# Substitutions in an antibody Fv against ribosomal protein bL21

The starting design is an antibody Fv that rests its loops on a patch of strands and loops of large ribosomal subunit protein bL21, from candidate-phyla bacteria.

Target: MSKYAIIQLQGKQLRVSENDKVIVDRVETEPGKILEVSEVLLVVDGDQRQIGQPLVAGAKVSLKVESHGQGEKLRVFKYKSKSRYRRTQGHRQQQSTLTVAKIAA

Starting design: VH: EVQLVESGAEVKKPGSSVKVSCKASGYNFNDYIMHWVRQAPGQGLEWMGGIIPMADAAYYAQKFQGRVTITADESTSTAYMELSSLRSEDTAVYYCARGNFLKRSPDDVWGQGTTVTVSS VL: QSALTQPASVSGSLGQSVTISCTGTSSDFGKYYYASWYQQHPGKAPNLMIYETTRASGVSNRFSGSKSGNTASLTISGLQAEDEADYYCSSGAGLSLGVFGGGTKLTVL

The two are predicted to dock like this:
Amino acid sequence: MSKYAIIQLQGKQLRVSENDKVIVDRVETEPGKILEVSEVLLVVDGDQRQIGQPLVAGAKVSLKVESHGQGEKLRVFKYKSKSRYRRTQGHRQQQSTLTVAKIAA
Amino acid sequence: EVQLVESGAEVKKPGSSVKVSCKASGYNFNDYIMHWVRQAPGQGLEWMGGIIPMADAAYYAQKFQGRVTITADESTSTAYMELSSLRSEDTAVYYCARGNFLKRSPDDVWGQGTTVTVSS
Amino acid sequence: QSALTQPASVSGSLGQSVTISCTGTSSDFGKYYYASWYQQHPGKAPNLMIYETTRASGVSNRFSGSKSGNTASLTISGLQAEDEADYYCSSGAGLSLGVFGGGTKLTVL
């Protein structure tokens, strides 16, 4: 789209646009609250670009925490009859679902 | 197979410019950063700058700001580095290197290097 | 800005371990910086070996990286003849590859 940012979060770099839903490793921020990210590496707004050296000064990305949960493992073997799934549980990771509320640059 | 193929060796006079090309194949050009790194004879590596093709966003090491221009042509999957006001100290091998700006899995791919010789 | 400090050379015997150091200032290895290690054989392009403590794809587990204070270290265990090469560290930040060290020539005896 015309506006996005690249942020650093949890040792990873993510491309985000406003209203995107992202799933990340569990954050400490509670659902309904804002996680503010100041580690912004790039902001693109149409033809305008702000490139961090290493960070874009003054830029922030607000992430609304929607929920916390666990990831699912794919079933090893699946049946499609009556939508029945067989599930084989492996290691589950703790996750958070976030919505990109605002890119302020 | 992921490949970066650079343009051929160049011999230049002081004060002129050189433009090196780096043609990428085997991957989606817009999904990665292209870096430029040089190495003078018998010397170490020196990062010059990079470009994010999907954003048309080039950025530079402070030492090269004002002398280097990095561009990309998405339609040909080719990155370019132009260095102006050449001096004998710019004699080096110039590499392009693909970087994963998402950092999900650390890997890189390098071009074969382009020798640029600056002599009077 | 200034290059990171690496020893010019190190050596080790086949089967032994060697550690190559890379020292910067606190501004080179601060909160937003990452250490990387590159291997370069003569006449060839460099390739990434280690990003922080994570090995690049296809890199033997004989290679490991660490960072303590202002020093990053590359350890190569079980030295083999093909490990003889130049090794560079870097202190990158954000989207930058950053500043490289001067390089270390590893000789396998």

HC and LC mark the binder's heavy and light chains, each numbered sequentially. HC Met54, Ala55, Ala57 and Tyr59 in CDR-H2 cover target Arg15, Arg49 and Ile51, while HC Phe101 and Leu102 in CDR-H3 meet target Ile6 and Gln13. LC Tyr32 in CDR-L1 lies against target Glu39 and Leu55. LC Ala93, Gly94 and Leu95 in CDR-L3 reach target Pro54, Gln13 and Leu41.

All structures, and all verdicts on whether binding improves, weakens or holds, are computed rather than measured. Each variant is compared with the baseline, the best design so far, and replaces it only if favored.

## HC A57V

HC Ala57 touches target Arg49 and Ile51. What does the larger valine do?

Result: The calculation is indifferent. The pose shifts, with valine meeting target Leu42 and Arg49 and HC Ala55 gaining a backbone hydrogen bond to target Tyr4. Losing target Ile51 may offset those gains.

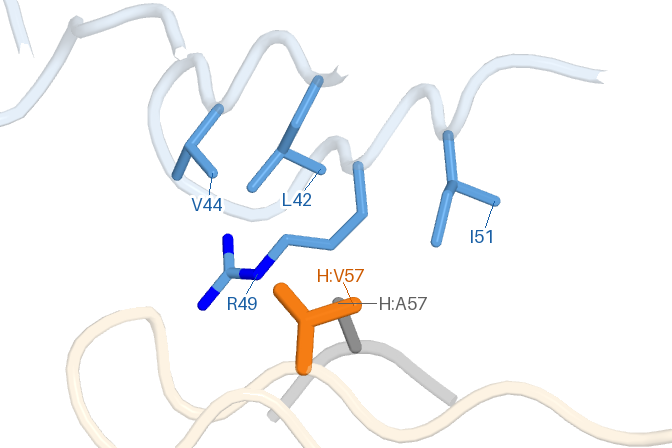
HC A57V near target Leu42, Arg49 and Ile51, with the old side chain gray, the new one orange and target residues blue. The close-ups each come from a single predicted structure, whose polar contacts are dashed; only those that persist from model to model count as bonds in the text.

## HC M54A+A55E

HC Met54 lies against target Arg15, and HC Ala55 makes a backbone hydrogen bond with target Arg49. How do alanine and glutamate compare?

Result: The pair is disfavored, and no reliable pose emerges. Shortening methionine may sacrifice packing, but glutamate could also be responsible.

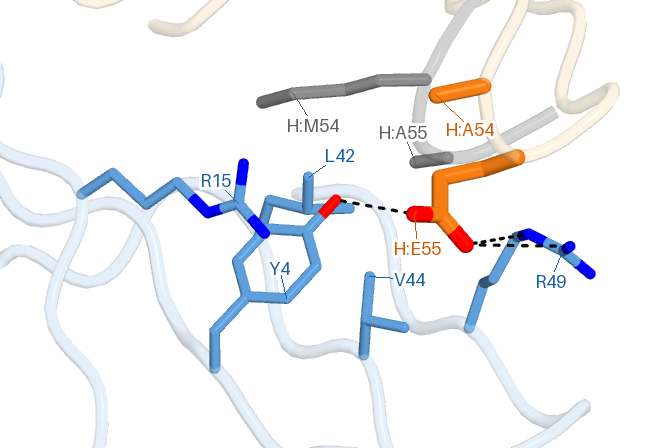
HC M54A+A55E with target Tyr4, Arg15 and Arg49.

## HC A57W

What if tryptophan replaces HC Ala57 against target Arg49 and Ile51?

Result: The calculation disfavors it and cannot place the binder confidently. The indole ring is probably too bulky for this spot.

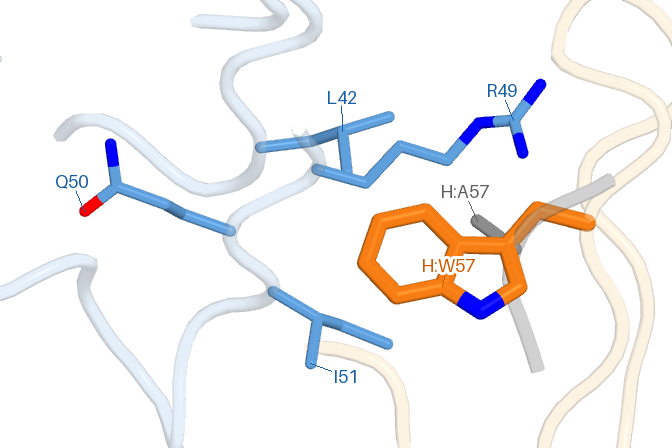
HC A57W beside target Leu42, Arg49 and Ile51.

## HC A55R

HC Ala55 has a backbone hydrogen bond with target Arg49. How does arginine fare here?

Result: Arginine is disfavored, leaving the pose uncertain. A long, positive side chain may crowd or repel the target's arginine.

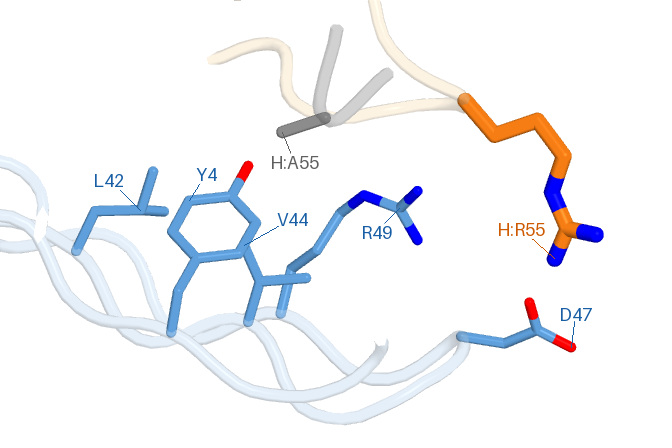
HC A55R overlaid on the baseline pose, near target Tyr4, Asp47 and Arg49.

## HC R104H

HC Arg104, in CDR-H3, only grazes target Lys12 and Gln13. Does histidine make a difference?

Result: It is neither favored nor disfavored. Histidine brushes target Lys12, while HC Ile52 picks up target Leu42 and HC Phe101 picks up target Gln13. Neither the old nor the new side chain appears to contribute much.

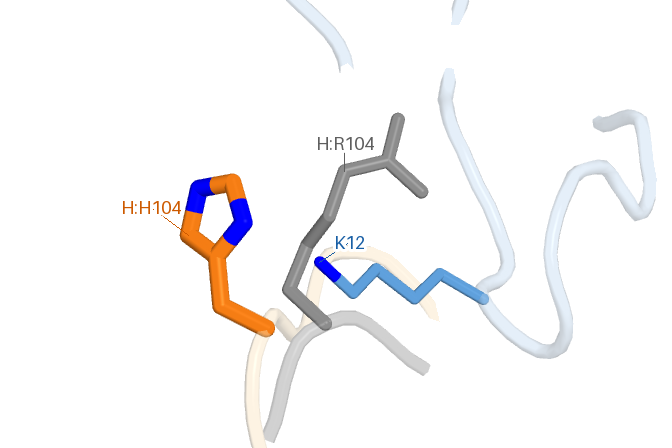
HC R104H near target Lys12, with the old binder overlaid on the new pose.

## HC L102F + LC L95V

HC Leu102 contacts target Gln13, and LC Leu95 contacts target Leu41. What follows when the first grows and the second shrinks?

Result: The calculation disfavors the combination. With no dependable pose, either crowding by phenylalanine or valine's shorter reach remains a possible cause.

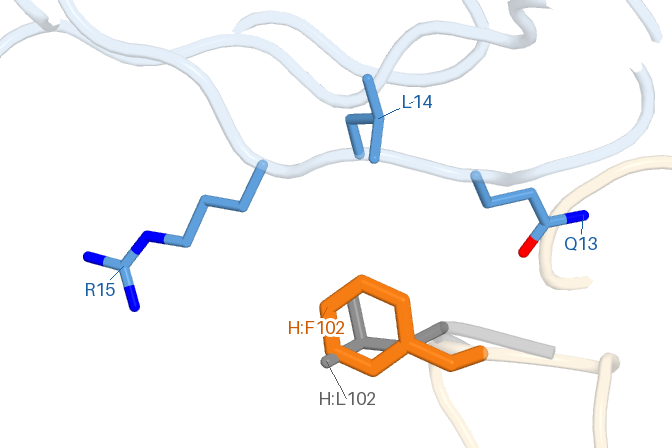
HC L102F with target Gln13, Leu14 and Arg15.

## LC L95H

LC Leu95 rests against target Leu41. How does histidine serve in its place?

Result: This variant is disfavored, and its placement is unresolved. A polar ring is likely a poorer partner for the target's leucine.

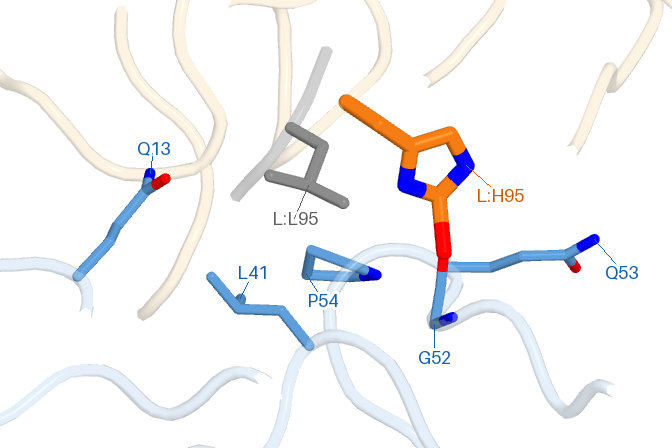
LC L95H among target Gln13, Leu41 and Pro54.

## HC Y59L

HC Tyr59 leans on target Ile51. What happens when leucine takes over?

Result: Leucine is favored and enters the baseline. It touches the same residue, so the contacts alone do not explain the gain. A compact aliphatic side chain may fit isoleucine better than a phenol ring does.

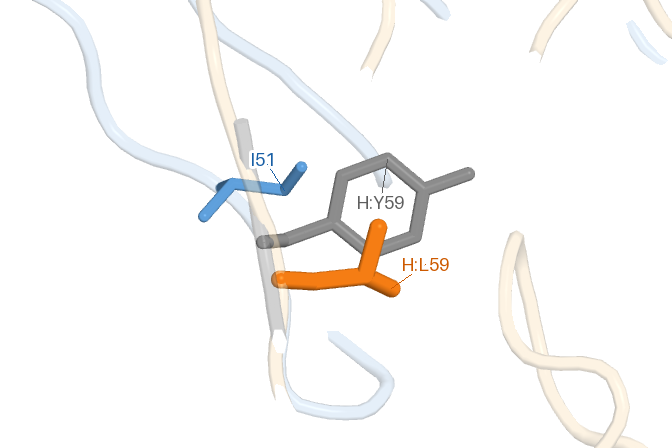
HC Y59L beside target Ile51.

## HC M54Y

HC Met54 now contacts target Tyr4 and Arg15. How does tyrosine compare?

Result: The calculation strongly disfavors it and finds no trustworthy pose. Flexible methionine may settle where a rigid ring cannot.

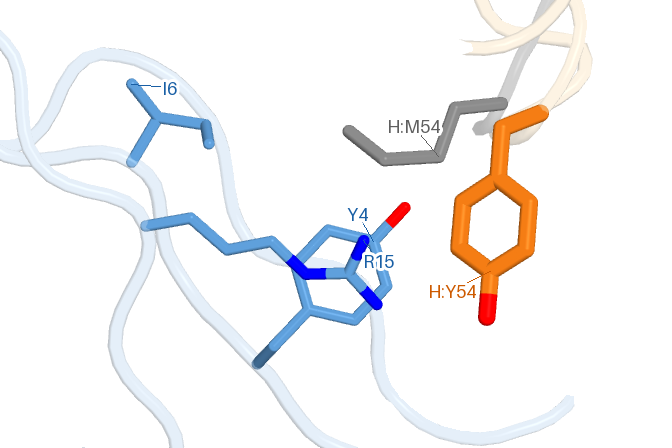
HC M54Y overlaid on the baseline pose, with target Tyr4, Ile6 and Arg15.

## HC L102N+R104Y

HC Leu102 touches target Ile6, Gln13 and Arg15, with a backbone hydrogen bond to that glutamine, while HC Arg104 has no consistent partner. What do asparagine and tyrosine bring?

Result: Together they are disfavored. Tyrosine hydrogen-bonds to target Gln10 and meets target Lys12, Leu14 and Val24, but asparagine only skims target Gln13 and Leu14. Losing leucine's contacts plausibly outweighs the additions.

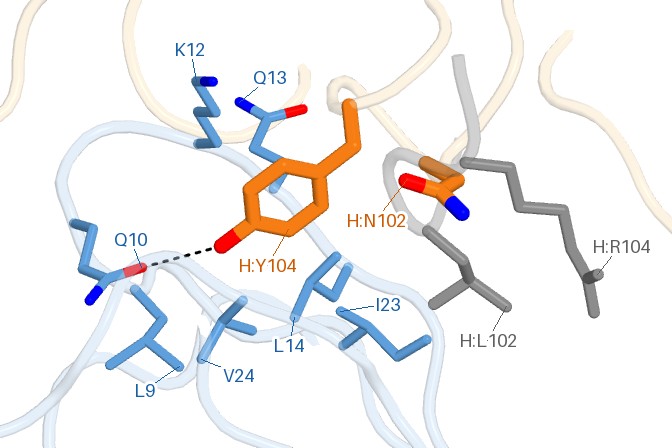
HC L102N+R104Y near target Gln10, Lys12, Gln13 and Leu14, with the old binder overlaid on the new pose.

## HC A55L + LC Y32R

HC Ala55 keeps its backbone hydrogen bond with target Arg49, and LC Tyr32 covers target Glu39 and Leu55. How do leucine and arginine fare?

Result: The pair is strongly disfavored, with no convincing pose. Added bulk in CDR-H2, loss of the CDR-L1 ring, or both could account for it.

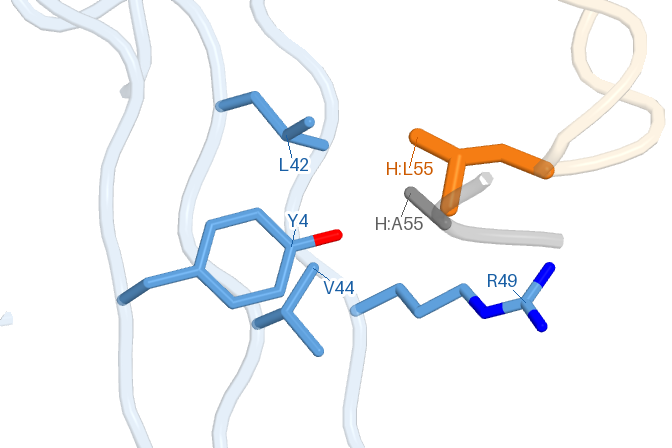
HC A55L with target Tyr4, Leu42 and Arg49.

## HC R104Q + LC G94V

HC Arg104 lacks a lasting contact, and LC Gly94 now only brushes target Gln13, Leu41 and Pro54. What changes with glutamine and valine?

Result: The calculation favors the pair, and both carry forward. Valine settles against target Gln13 and Leu41, while glutamine grazes target Lys12. LC Tyr32 and Tyr34 gain hydrogen bonds to target Glu39 and Gln8, respectively, and LC Tyr33 reaches target Pro54, although HC Met54 loses target Tyr4. Valine may fill a gap, but this variant cannot separate the two effects.

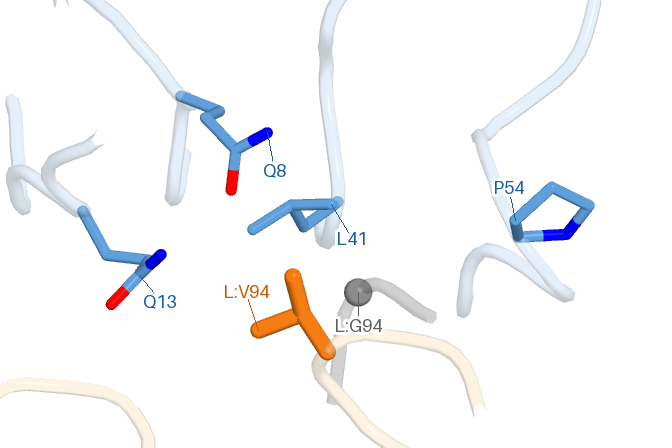
LC G94V among target Gln8, Gln13, Leu41 and Pro54.

## HC A57V on the current baseline

HC Ala57 still touches target Arg49 and Ile51. What does valine do in this setting?

Result: This time it is favored and joins the baseline. Valine keeps both partners, HC Met54 regains target Tyr4, and HC Gln104 hydrogen-bonds to target Gln13, though LC Tyr32 loses its hydrogen bond to target Glu39. The intervening substitutions may let valine add packing without giving up target Ile51.

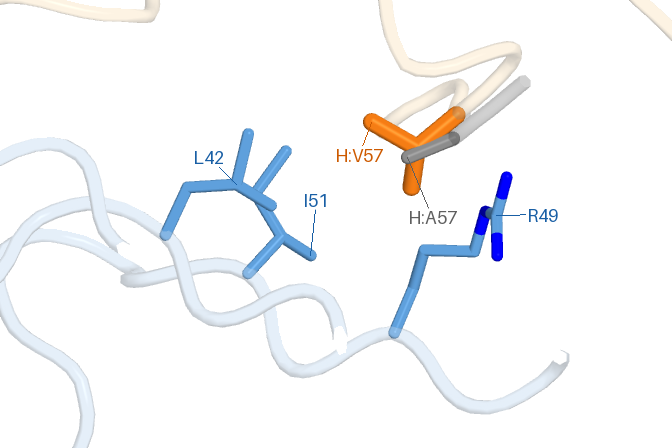
HC A57V with target Leu42, Arg49 and Ile51.

## HC L59Y

HC Leu59 sits against target Ile51. What if tyrosine returns?

Result: The reversal is strongly disfavored. Tyrosine still reaches target Ile51, suggesting again that the quality of the fit is what differs.

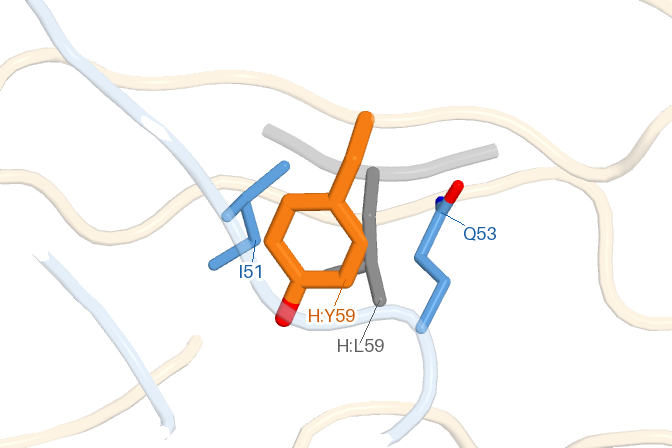
HC L59Y near target Ile51 and Gln53.

## HC V57A + LC V94A

HC Val57 contacts target Arg49 and Ile51, and LC Val94 contacts target Gln13 and Leu41. How does alanine at both positions compare?

Result: The calculation disfavors it. HC Ala57 keeps both partners, but LC Ala94 retains only target Leu41. HC Gln104 loses its hydrogen bond to target Gln13, and LC Leu95 loses contact with target Ile51. The extra bulk of one or both valines probably tightens the interface.

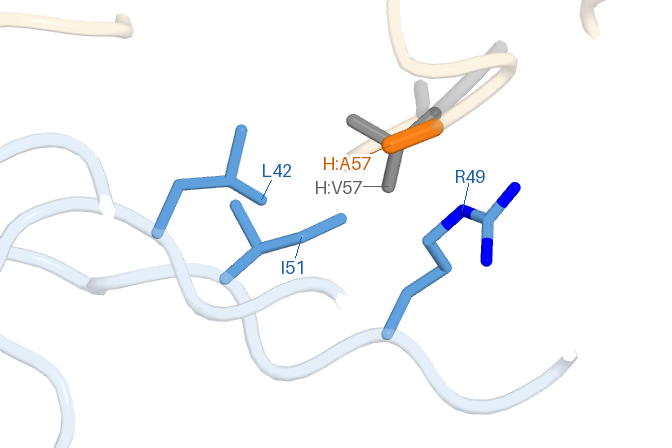
HC V57A beside target Leu42, Arg49 and Ile51.

## HC M54W

HC Met54 spans target Tyr4, Ile6 and Arg15. What is the effect of tryptophan?

Result: Tryptophan is heavily disfavored, and the binder has no well-defined placement. As with tyrosine, a broad ring seems ill suited to this space.

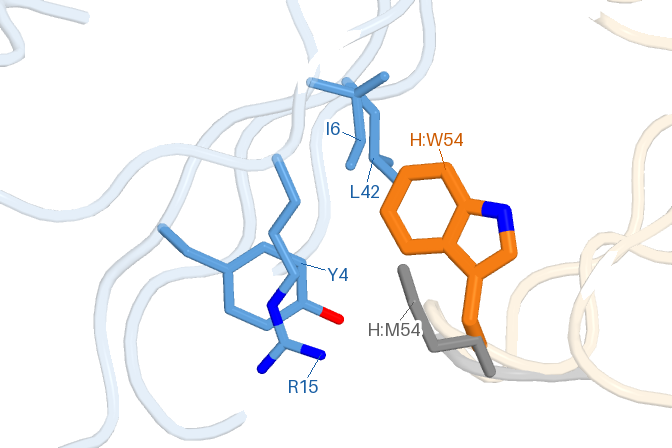
HC M54W overlaid on the baseline pose, with target Tyr4, Ile6 and Arg15.

## LC Y32H

LC Tyr32 lies across target Glu39, Pro54 and Leu55. How does histidine's smaller ring do?

Result: The calculation shows no clear preference, so tyrosine stays. Histidine keeps these partners and hydrogen-bonds to target Glu39, while LC Tyr34 loses its bond to target Gln8. The changes may cancel.

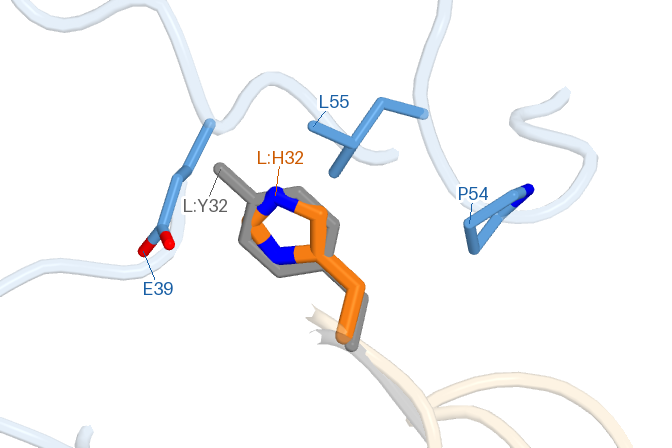
LC Y32H with target Glu39, Pro54 and Leu55.

## HC V57I+L102D

HC Val57 meets target Arg49 and Ile51, and HC Leu102 meets target Ile6 and Gln13. What comes of isoleucine and aspartate?

Result: This pair is strongly disfavored and yields no reliable pose. A charge beside hydrophobic target Ile6 is a plausible cause, though the larger residue at HC position 57 may also crowd its neighbors.

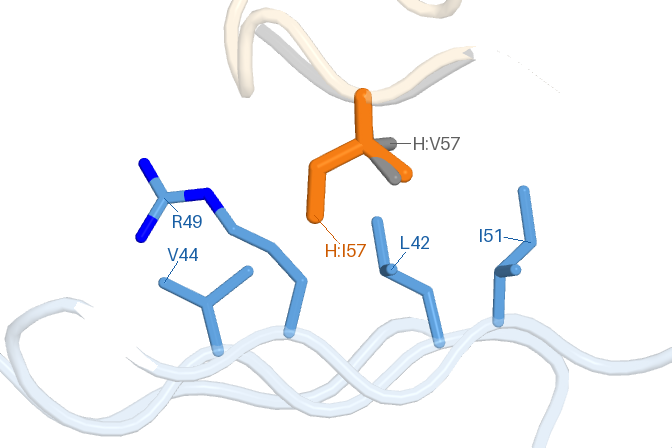
HC V57I overlaid on the baseline pose, near target Leu42, Arg49 and Ile51.

## HC A57V+Y59L+R104Q + LC G94V

The best design overall carries these four substitutions. The calculation strongly favors it over the start, and its interface is predicted with moderate confidence.

Final design: VH: EVQLVESGAEVKKPGSSVKVSCKASGYNFNDYIMHWVRQAPGQGLEWMGGIIPMADVALYAQKFQGRVTITADESTSTAYMELSSLRSEDTAVYYCARGNFLKQSPDDVWGQGTTVTVSS VL: QSALTQPASVSGSLGQSVTISCTGTSSDFGKYYYASWYQQHPGKAPNLMIYETTRASGVSNRFSGSKSGNTASLTISGLQAEDEADYYCSSGAVLSLGVFGGGTKLTVL

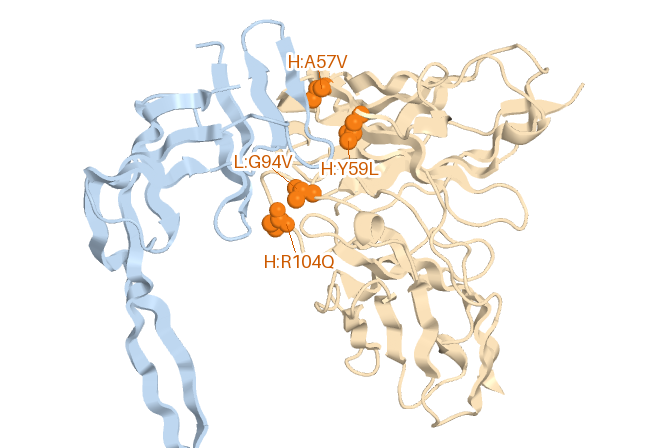
The whole final complex, with the target pale blue, the binder pale orange and side chains that differ from the start as orange spheres.

## What this target wants from a binder

The predictions favor modestly sized hydrophobic side chains against the target's strands. HC Val57 and Leu59 cover target Ile51, LC Val94 and Leu95 cover target Leu41, and flexible HC Met54 joins HC Leu102 and aromatic HC Phe101 around target Ile6. Leucine is favored over tyrosine at HC position 59 in both settings tried, whereas the benefit of HC Val57 depends on context.

Around this core, the models keep small HC Ala55 in a backbone hydrogen bond with target Arg49, with further hydrogen bonds from HC Gln104 to target Gln13 and from LC Tyr34 to target Gln8. HC Gln104 and LC Val94 are favored as a pair, with neither tested alone. Rings suit the target loop around Pro54, supplied by LC Tyr33 and either tyrosine or histidine at LC position 32.

The predictions argue against large aromatics at HC positions 54, 57 and 59, arginine at HC position 55 and histidine at LC position 95. Replacing HC Leu102 also looks unfavorable, although that evidence comes entirely from paired substitutions.